Reading a minibinder interface on a fructose transporter subunit

The surface covered by this 64-residue minibinder runs along a helix and across neighboring strands and loops of its target, the PTS fructose transporter subunit IIA from unclassified Elusimicrobiota. All structures and effects described here come from computation, and none from experiment.

Target sequence: MKILDFLAESCVLTELEGKTKKAVVTELVEVLAKKKSQLKNVDKVVEAIMKRESTGSTGIGQGVAIPHAKSEDVTRIVASLGISKAGIDFDSLDGEPVYIIFLMVAPPESISEHLQAIAKISRLLKDKFFRQSLRDAQTPSDIIKIIKEEDEL

Starting binder: DKKEKKEKEKKDIEKFVEAFEKYIKGKISDDELEEELKKIAKKLKIELSLEVIFIAFIKVFLKS

Predicted complex (target, then binder):
């Protein structure tokens, strides 16, 4: 599985407008809904993600968050990626702002897809140079090129 | 009894952490990681859930 199998260029935002956890989650779910006809109920998906967030933040440290939920609206895992230049208070486990938010939505019975997606993006995001490259990117196309080069290695 | 159960759970999570560490270091593939996690979950008689995976992953992510 490659990251670009479930992350489309049209679902990449190089500059998130939201200033809160719920706002950026909503913004990223809305992008999925507009570009993926399968995801039809934005409010329900946002609610599911926020419910998961309430049991423990997915702001995992080092400026990264990976909010996620299960949804029957999708037949396979889909993702959106947003960059906040200023940083978002995401209740991150290390107490720092989040700059990179990788949001995932997958079918309820797709544990294998969830596992591989989390594992793949986590391996890339642990590299500080990769994180900095994403934060410095000017366009969604730049982000796709960065991911393509690192995920193929 | 409760103390022993908590120590067992802590030790059990560490097995998942070790598998993720191998993966991040490039020592095992995506499929090998998935197989190892399923094997650990079966041995521990717990459901391999997204929450278990995420807890172990956080621990690895924060170590560096």

Mutations are always in the binder, which has three helices. Each variant is built on the baseline, the best design so far, and replaces it only by improving on it.

Problem: What does L50F do to the binder's predicted binding?

Solution: It leaves it about unchanged. L50, in helix 3, rests against the target's H68, I111 and H114. Phenylalanine keeps only H114, so the larger ring seems to be accommodated without adding anything useful.

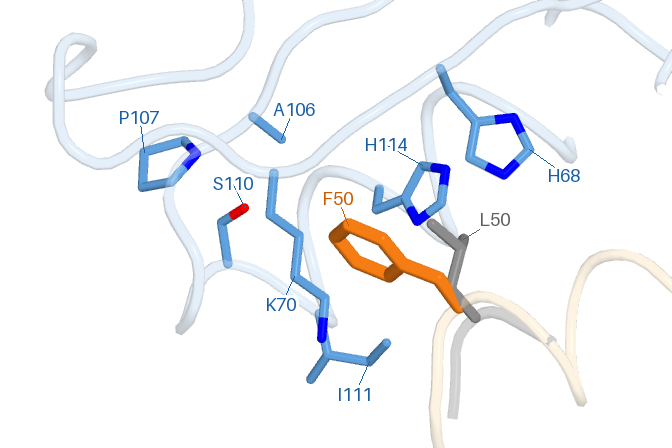
L50F near the target's H68, I111 and H114, with the old side chain gray, the new one orange and target residues blue. Each close-up shows one of several predicted models, with close polar atoms joined by dashes; only those that persist from model to model count as bonds in the text.

Problem: How does L50P stack up against the baseline on predicted binding?

Solution: Roughly level. Proline keeps the target's I111 and H114 and trades H68 for K70, while the binder's E51 gains a hydrogen bond to that histidine. Proline often disrupts helices, but a position near the start of one can plausibly take it.

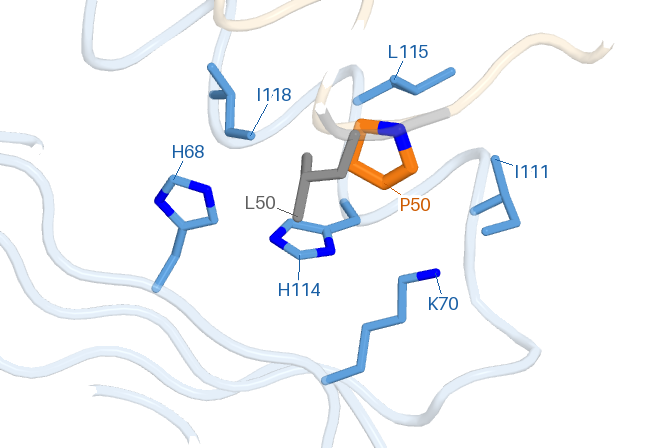
L50P beside the target's H68, K70, I111 and H114.

Problem: Which direction does predicted affinity move with I24F, E34V and I58K?

Solution: Upward, and this variant becomes the baseline. In helix 1, F24 adds the target's S122 to the R123 and K126 that isoleucine reached. In helix 2, V34 gives up glutamate's hydrogen bonds to the target's S112 and Q116 but still lies against both, and the binder's K38 now bonds to that serine. In helix 3, K58 retains the target's I60 and L93 and adds a hydrogen bond to the backbone of its S57, as suits a greasy stem with a polar tip. The credit cannot be divided among the three.

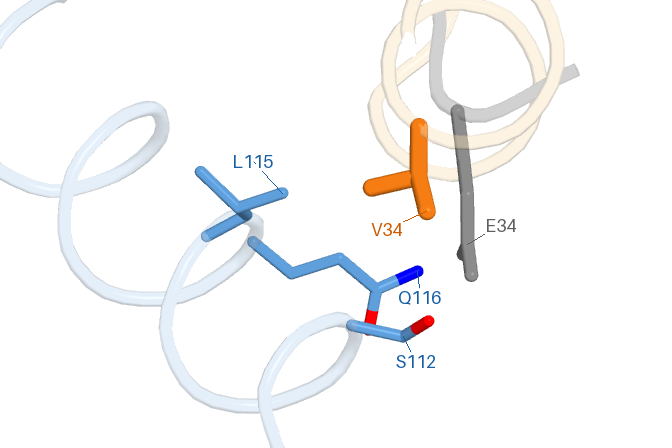
E34V beside the target's S112, L115 and Q116.

Problem: Could V34A give the binder a tighter hold in the model?

Solution: No, a looser one. Valine touches the target's S112 and Q116, whereas alanine reaches only Q116. The binder's F54 also loses the target's I66. A lone methyl group is probably too little to fill this part of the interface.

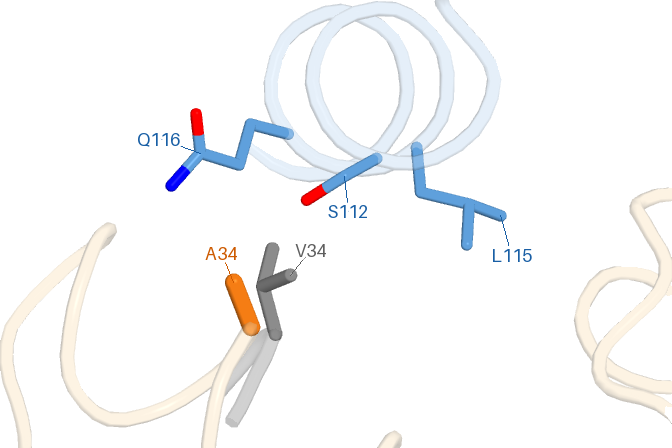
V34A beside the target's S112, L115 and Q116.

Problem: How do F24P, S49E and E51D change affinity for the target?

Solution: They are predicted to lower it. Proline merely grazes the target's R123, where F24 covered S122, R123 and K126. Loop position 49 stays at the fringe of the target's I111, and D51 turns a simple contact with the target's R52 into a salt bridge. Losing the ring and putting proline into helix 1 is the likeliest cost, though it is not isolated.

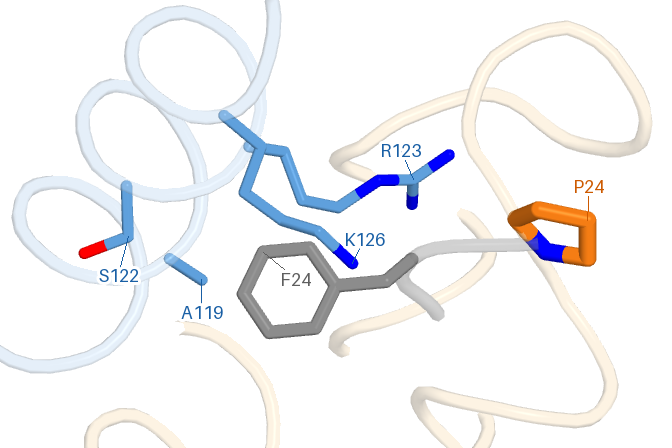
F24P beside the target's S122, R123 and K126.

Problem: What do L33T and L50I do to predicted binding?

Solution: They impair it. I50 keeps leucine's contacts with the target's H114 and L115 and adds I111. In helix 2, L33 only brushed the target's A119, and threonine makes no lasting contact. These small shifts do not explain the loss. Threonine may support the binder's own fold less well, but either mutation could be responsible.

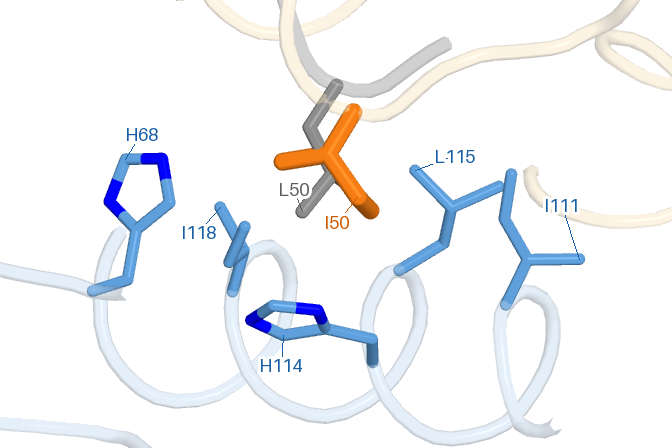
L50I beside the target's I111, H114 and L115.

Problem: How does a variant with Y23F, D31V and F54H compare with the baseline on predicted binding?

Solution: It falls behind. In helix 1, removing the Y23 hydroxyl ends its hydrogen bonding to the target backbone at A119 and K120. In helix 2, V31 loses aspartate's hydrogen bond to the target's Q116. In helix 3, F54 spans the target's T58, I60, I66 and H68, while histidine keeps only T58 and I66. A smaller, more polar ring may suit this largely greasy patch poorly, but all three mutations give something up.

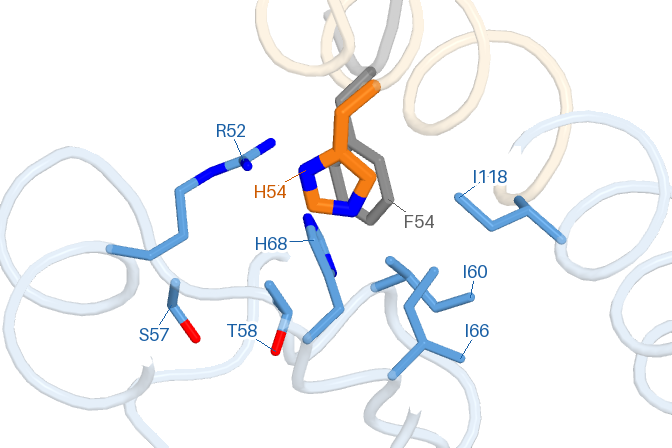
F54H among the target's T58, I60, I66 and H68.

Problem: Which way does computed affinity move with S64D?

Solution: It stays about where it was. The binder's terminal serine hardly reaches the target's K126, and aspartate forms a salt bridge with it. An exposed charge pair on a mobile chain end often yields little, because water serves both partners nearly as well.

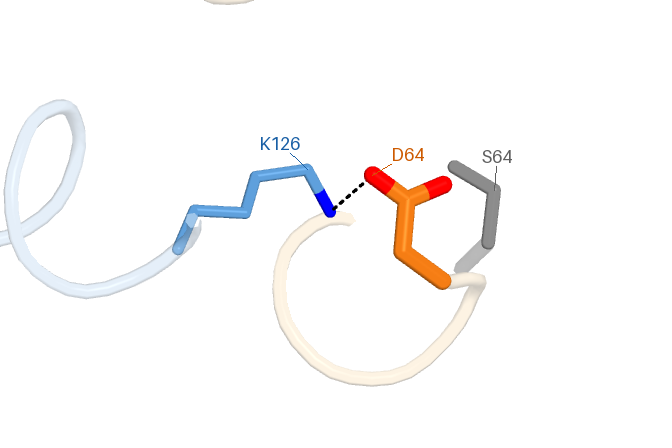
S64D beside the target's K126.

Problem: Could Y23F and D31G tighten the predicted hold on the target?

Solution: Yes, and both enter the baseline. F23 loses the hydroxyl's bonds but keeps its ring against the target's A119 and R123. G31 drops the hydrogen bond to the target's Q116, which the binder's neighboring D30 takes over, perhaps using the freed space. Neither mutation is isolated, but the result shows that Y23F can be tolerated and casts more suspicion on F54H in the earlier variant.

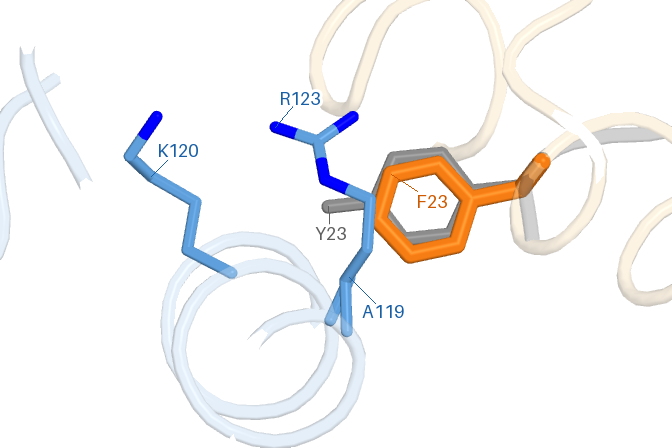
Y23F beside the target's A119, K120 and R123.

Problem: How do D30L and F54V change affinity for the target?

Solution: They are predicted to lower it sharply. The model no longer settles on a reliable bound arrangement, so new contacts cannot be read. In the baseline, D30 in helix 2 hydrogen-bonds to the target's Q116 and forms a salt bridge with K120, neither of which leucine can do. Valine is also much smaller than the F54 ring lying across the target's T58, I60, I66 and H68. Either loss could matter.

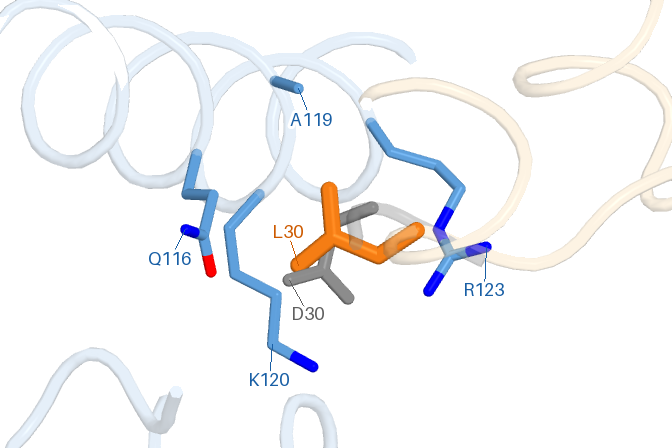
D30L with the target's Q116, K120 and R123.

Problem: What does F57I do to predicted binding?

Solution: It enhances it, and I57 joins the baseline. F57, in helix 3, touches the target's I60, I66, I118 and S122, while isoleucine keeps just I118. Elsewhere, the binder's F23 gains the target's K120, its L37 gains L115, and its D30 bonds to the backbone of M1, although V34 loses some contact. The smaller side chain may let the helices seat better, so broader contact at one residue need not mean a better interface.

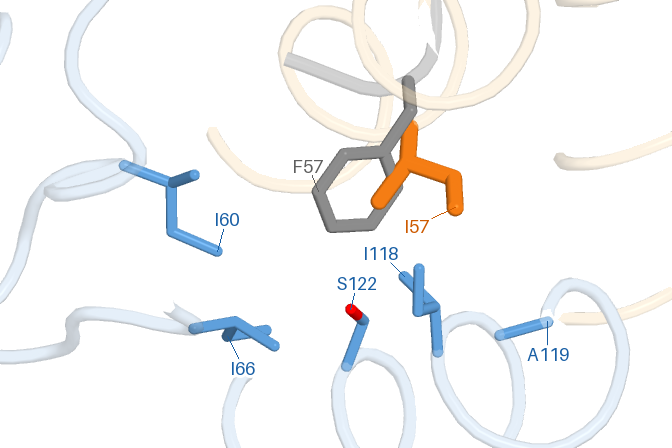
F57I among the target's I60, I66, I118 and S122.

Problem: How does F24L stack up against the baseline on predicted binding?

Solution: Behind it. Leucine holds on to the target's R123 and K126 but loses S122, as does the binder's F61. This single mutation suggests that the broad ring matters, perhaps by lying along the long arginine and lysine stems. That fits the earlier variants with isoleucine and proline here, neither of which engaged S122.

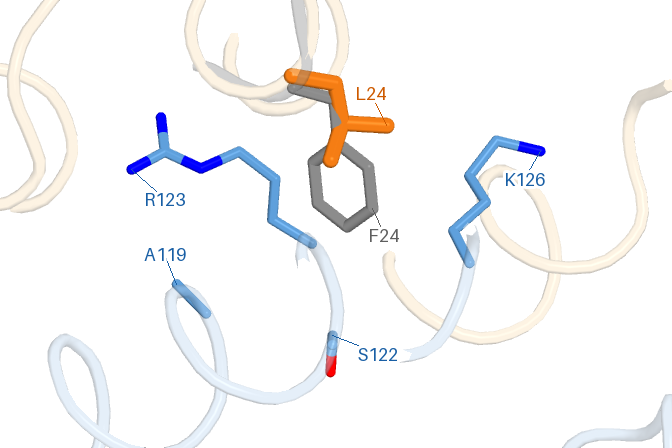
F24L beside the target's S122, R123 and K126.

Problem: Which direction does predicted affinity move with D30T and F54H?

Solution: Steeply downward. T30 touches the target's Q116 and K120 but lacks aspartate's hydrogen bonds to Q116 and the M1 backbone. H54 retains only I66 from a target patch that also included T58, I60, H68 and I118. The binder's F61 loses its backbone hydrogen bond to the target's K126 as well. Changing positions 30 and 54 together again proves costly, with the share of each unresolved.

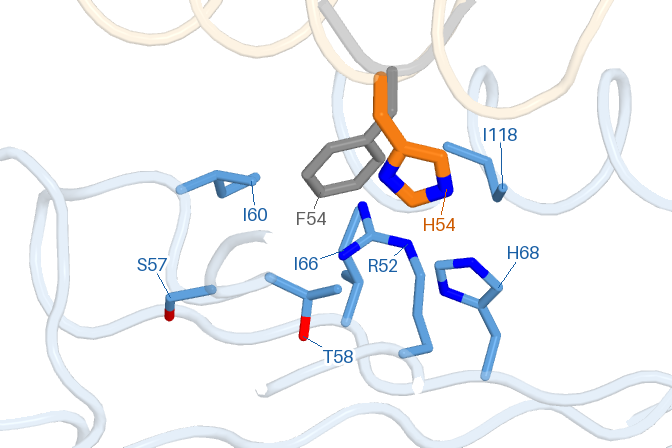
F54H among the target's T58, I60, I66, H68 and I118.

Problem: Could E7A, I53V and S64Q give a tighter hold in the model?

Solution: No, the hold stays similar. Position 7, in helix 1, has no persistent target contact with either residue. In helix 3, valine meets the target's L115 as I53 does, so the shorter hydrophobic side chain appears sufficient. Q64, like serine, only skims the target's K126.

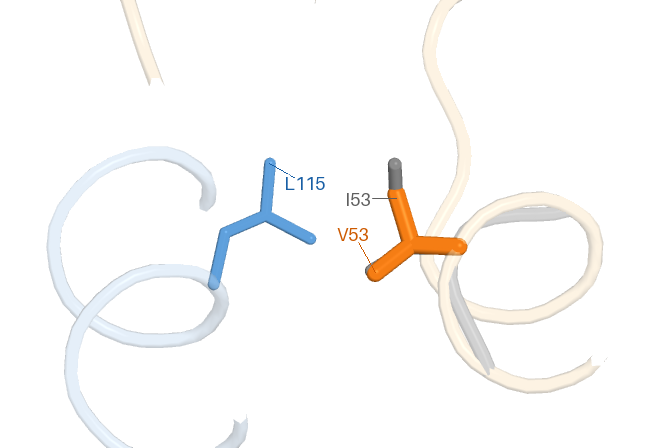
I53V beside the target's L115.

Problem: How does K63A change affinity for the target?

Solution: It is predicted to leave it much the same. This residue in the binder's tail hydrogen-bonds to the target's K126 through its own backbone. Alanine keeps that bond, which probably explains why the lysine side chain is dispensable.

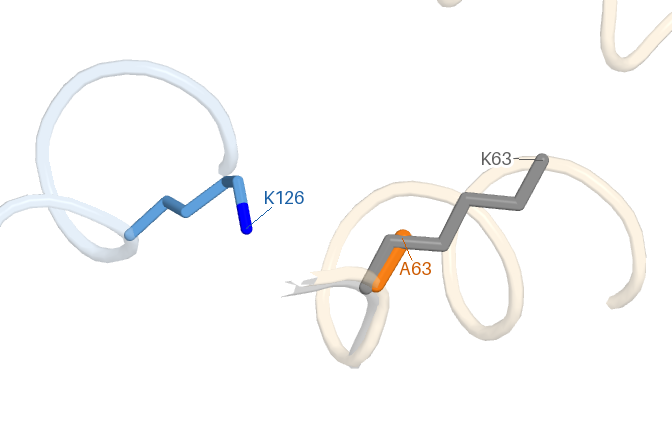
K63A beside the target's K126.

Problem: What do G31V and L50P do to predicted binding?

Solution: They leave it about unchanged. V31, like glycine, makes only glancing contact with the target's Q116, though the binder's D30 loses its hydrogen bond there. P50 keeps the target's I111 and H114 and exchanges K70 for L115. Valine's apparent tolerance at 31 further implicates F54H in the earlier variant that carried both.

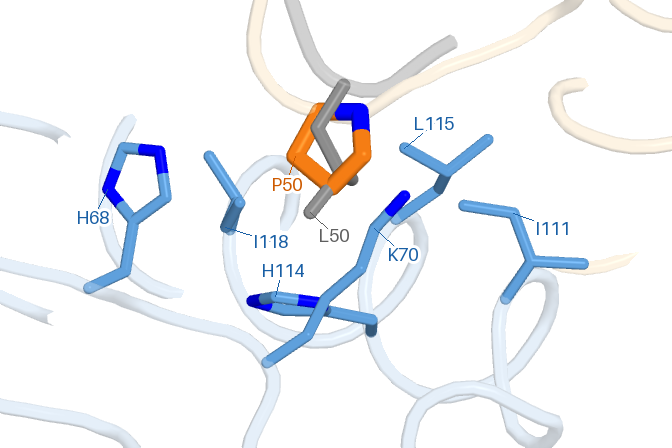
L50P beside the target's K70, I111, H114 and L115.

Problem: How does S64Q alone compare with the baseline on predicted binding?

Solution: Roughly level. Glutamine is longer than serine but remains at the margin of the target's K126. As with aspartate, the side chain at the binder's tip seems to count for little.

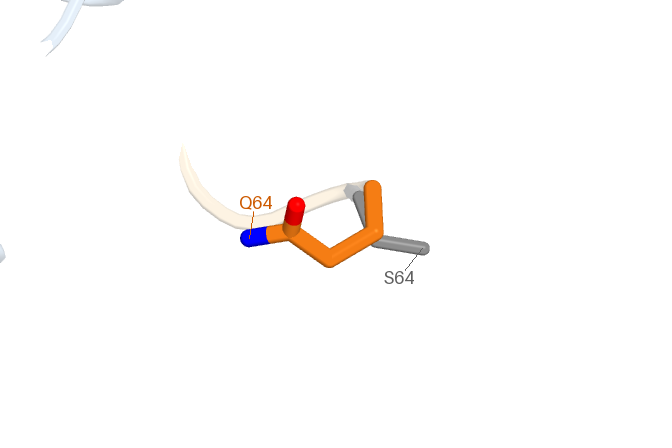
S64Q, with no target residue near enough to be drawn.

Problem: Which way does computed affinity move with K8R?

Solution: It stays put. Neither lysine nor arginine at this helix 1 position makes steady contact with the target, and the swap preserves the positive charge.

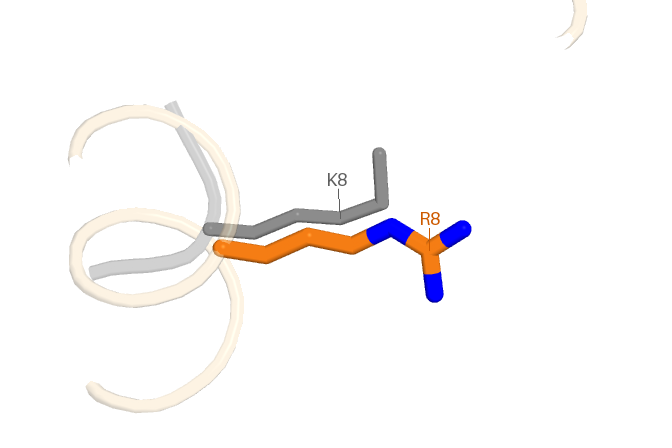
K8R, with no target residue close enough to appear.

Problem: Could L50P and V60I tighten the predicted hold on the target?

Solution: No, it stays similar. Proline adds the target's L115 and I118 to leucine's K70, I111 and H114. In helix 3, I60 lies against the target's K126, which valine only grazed, and the binder's E51 gains a salt bridge to the target's R52. Meanwhile the binder's L37, I57 and F61 lose the target's L115, I118 and Q62 respectively, so gains and losses may cancel.

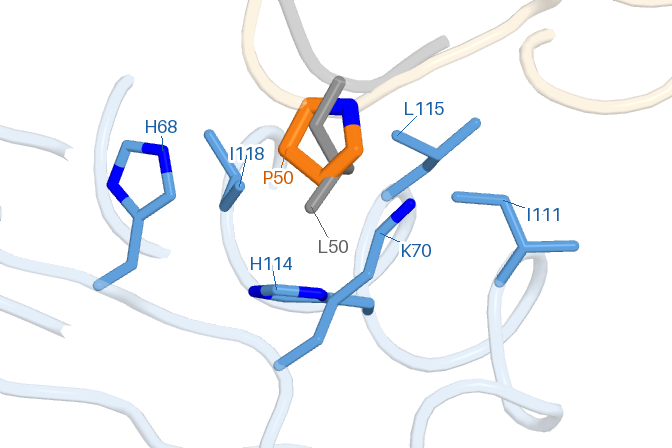
L50P among the target's K70, I111, H114, L115 and I118.

The best design overall carries Y23F, I24F, D31G, E34V, F57I and I58K. It is predicted to bind far better than the starting binder, with a confidently modelled interface.

Final binder: DKKEKKEKEKKDIEKFVEAFEKFFKGKISDGELVEELKKIAKKLKIELSLEVIFIAIKKVFLKS

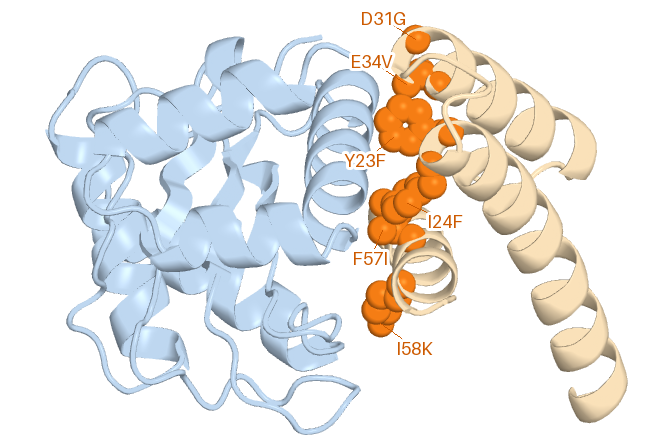
The whole final complex, with the target pale blue, the binder pale orange and the side chains that differ from the start as orange spheres.

For this target, the predictions favor a hydrophobic binder face with well-placed aromatic rings. The binder's F24 covers the target's S122, R123 and K126, with F23 alongside at A119, K120 and R123. Its F54 spans the target's T58, I60, I66, H68 and I118. Its F61, never varied, lies among the target's I60, Q62, V64 and L125 and makes backbone hydrogen bonds to Q62 and K126.

Between the rings, they favor moderate aliphatic side chains: isoleucine over phenylalanine at binder position 57, valine over alanine at 34, and L37, L48 and I53 around the target's L115. At the polar edges, the best design keeps D30 by the target's Q116 and K120, K38 by S112, and K58 along I60 and L93.

They disfavor shrinking the binder's F24 or V34, and every variant that replaces F54 fares worse, most severely when D30 goes too, although neither of those two is tested alone. Binder position 50 accepts several shapes, while the changes tried at 7, 8, 63 and 64, even one that adds a salt bridge, bring no clear predicted gain.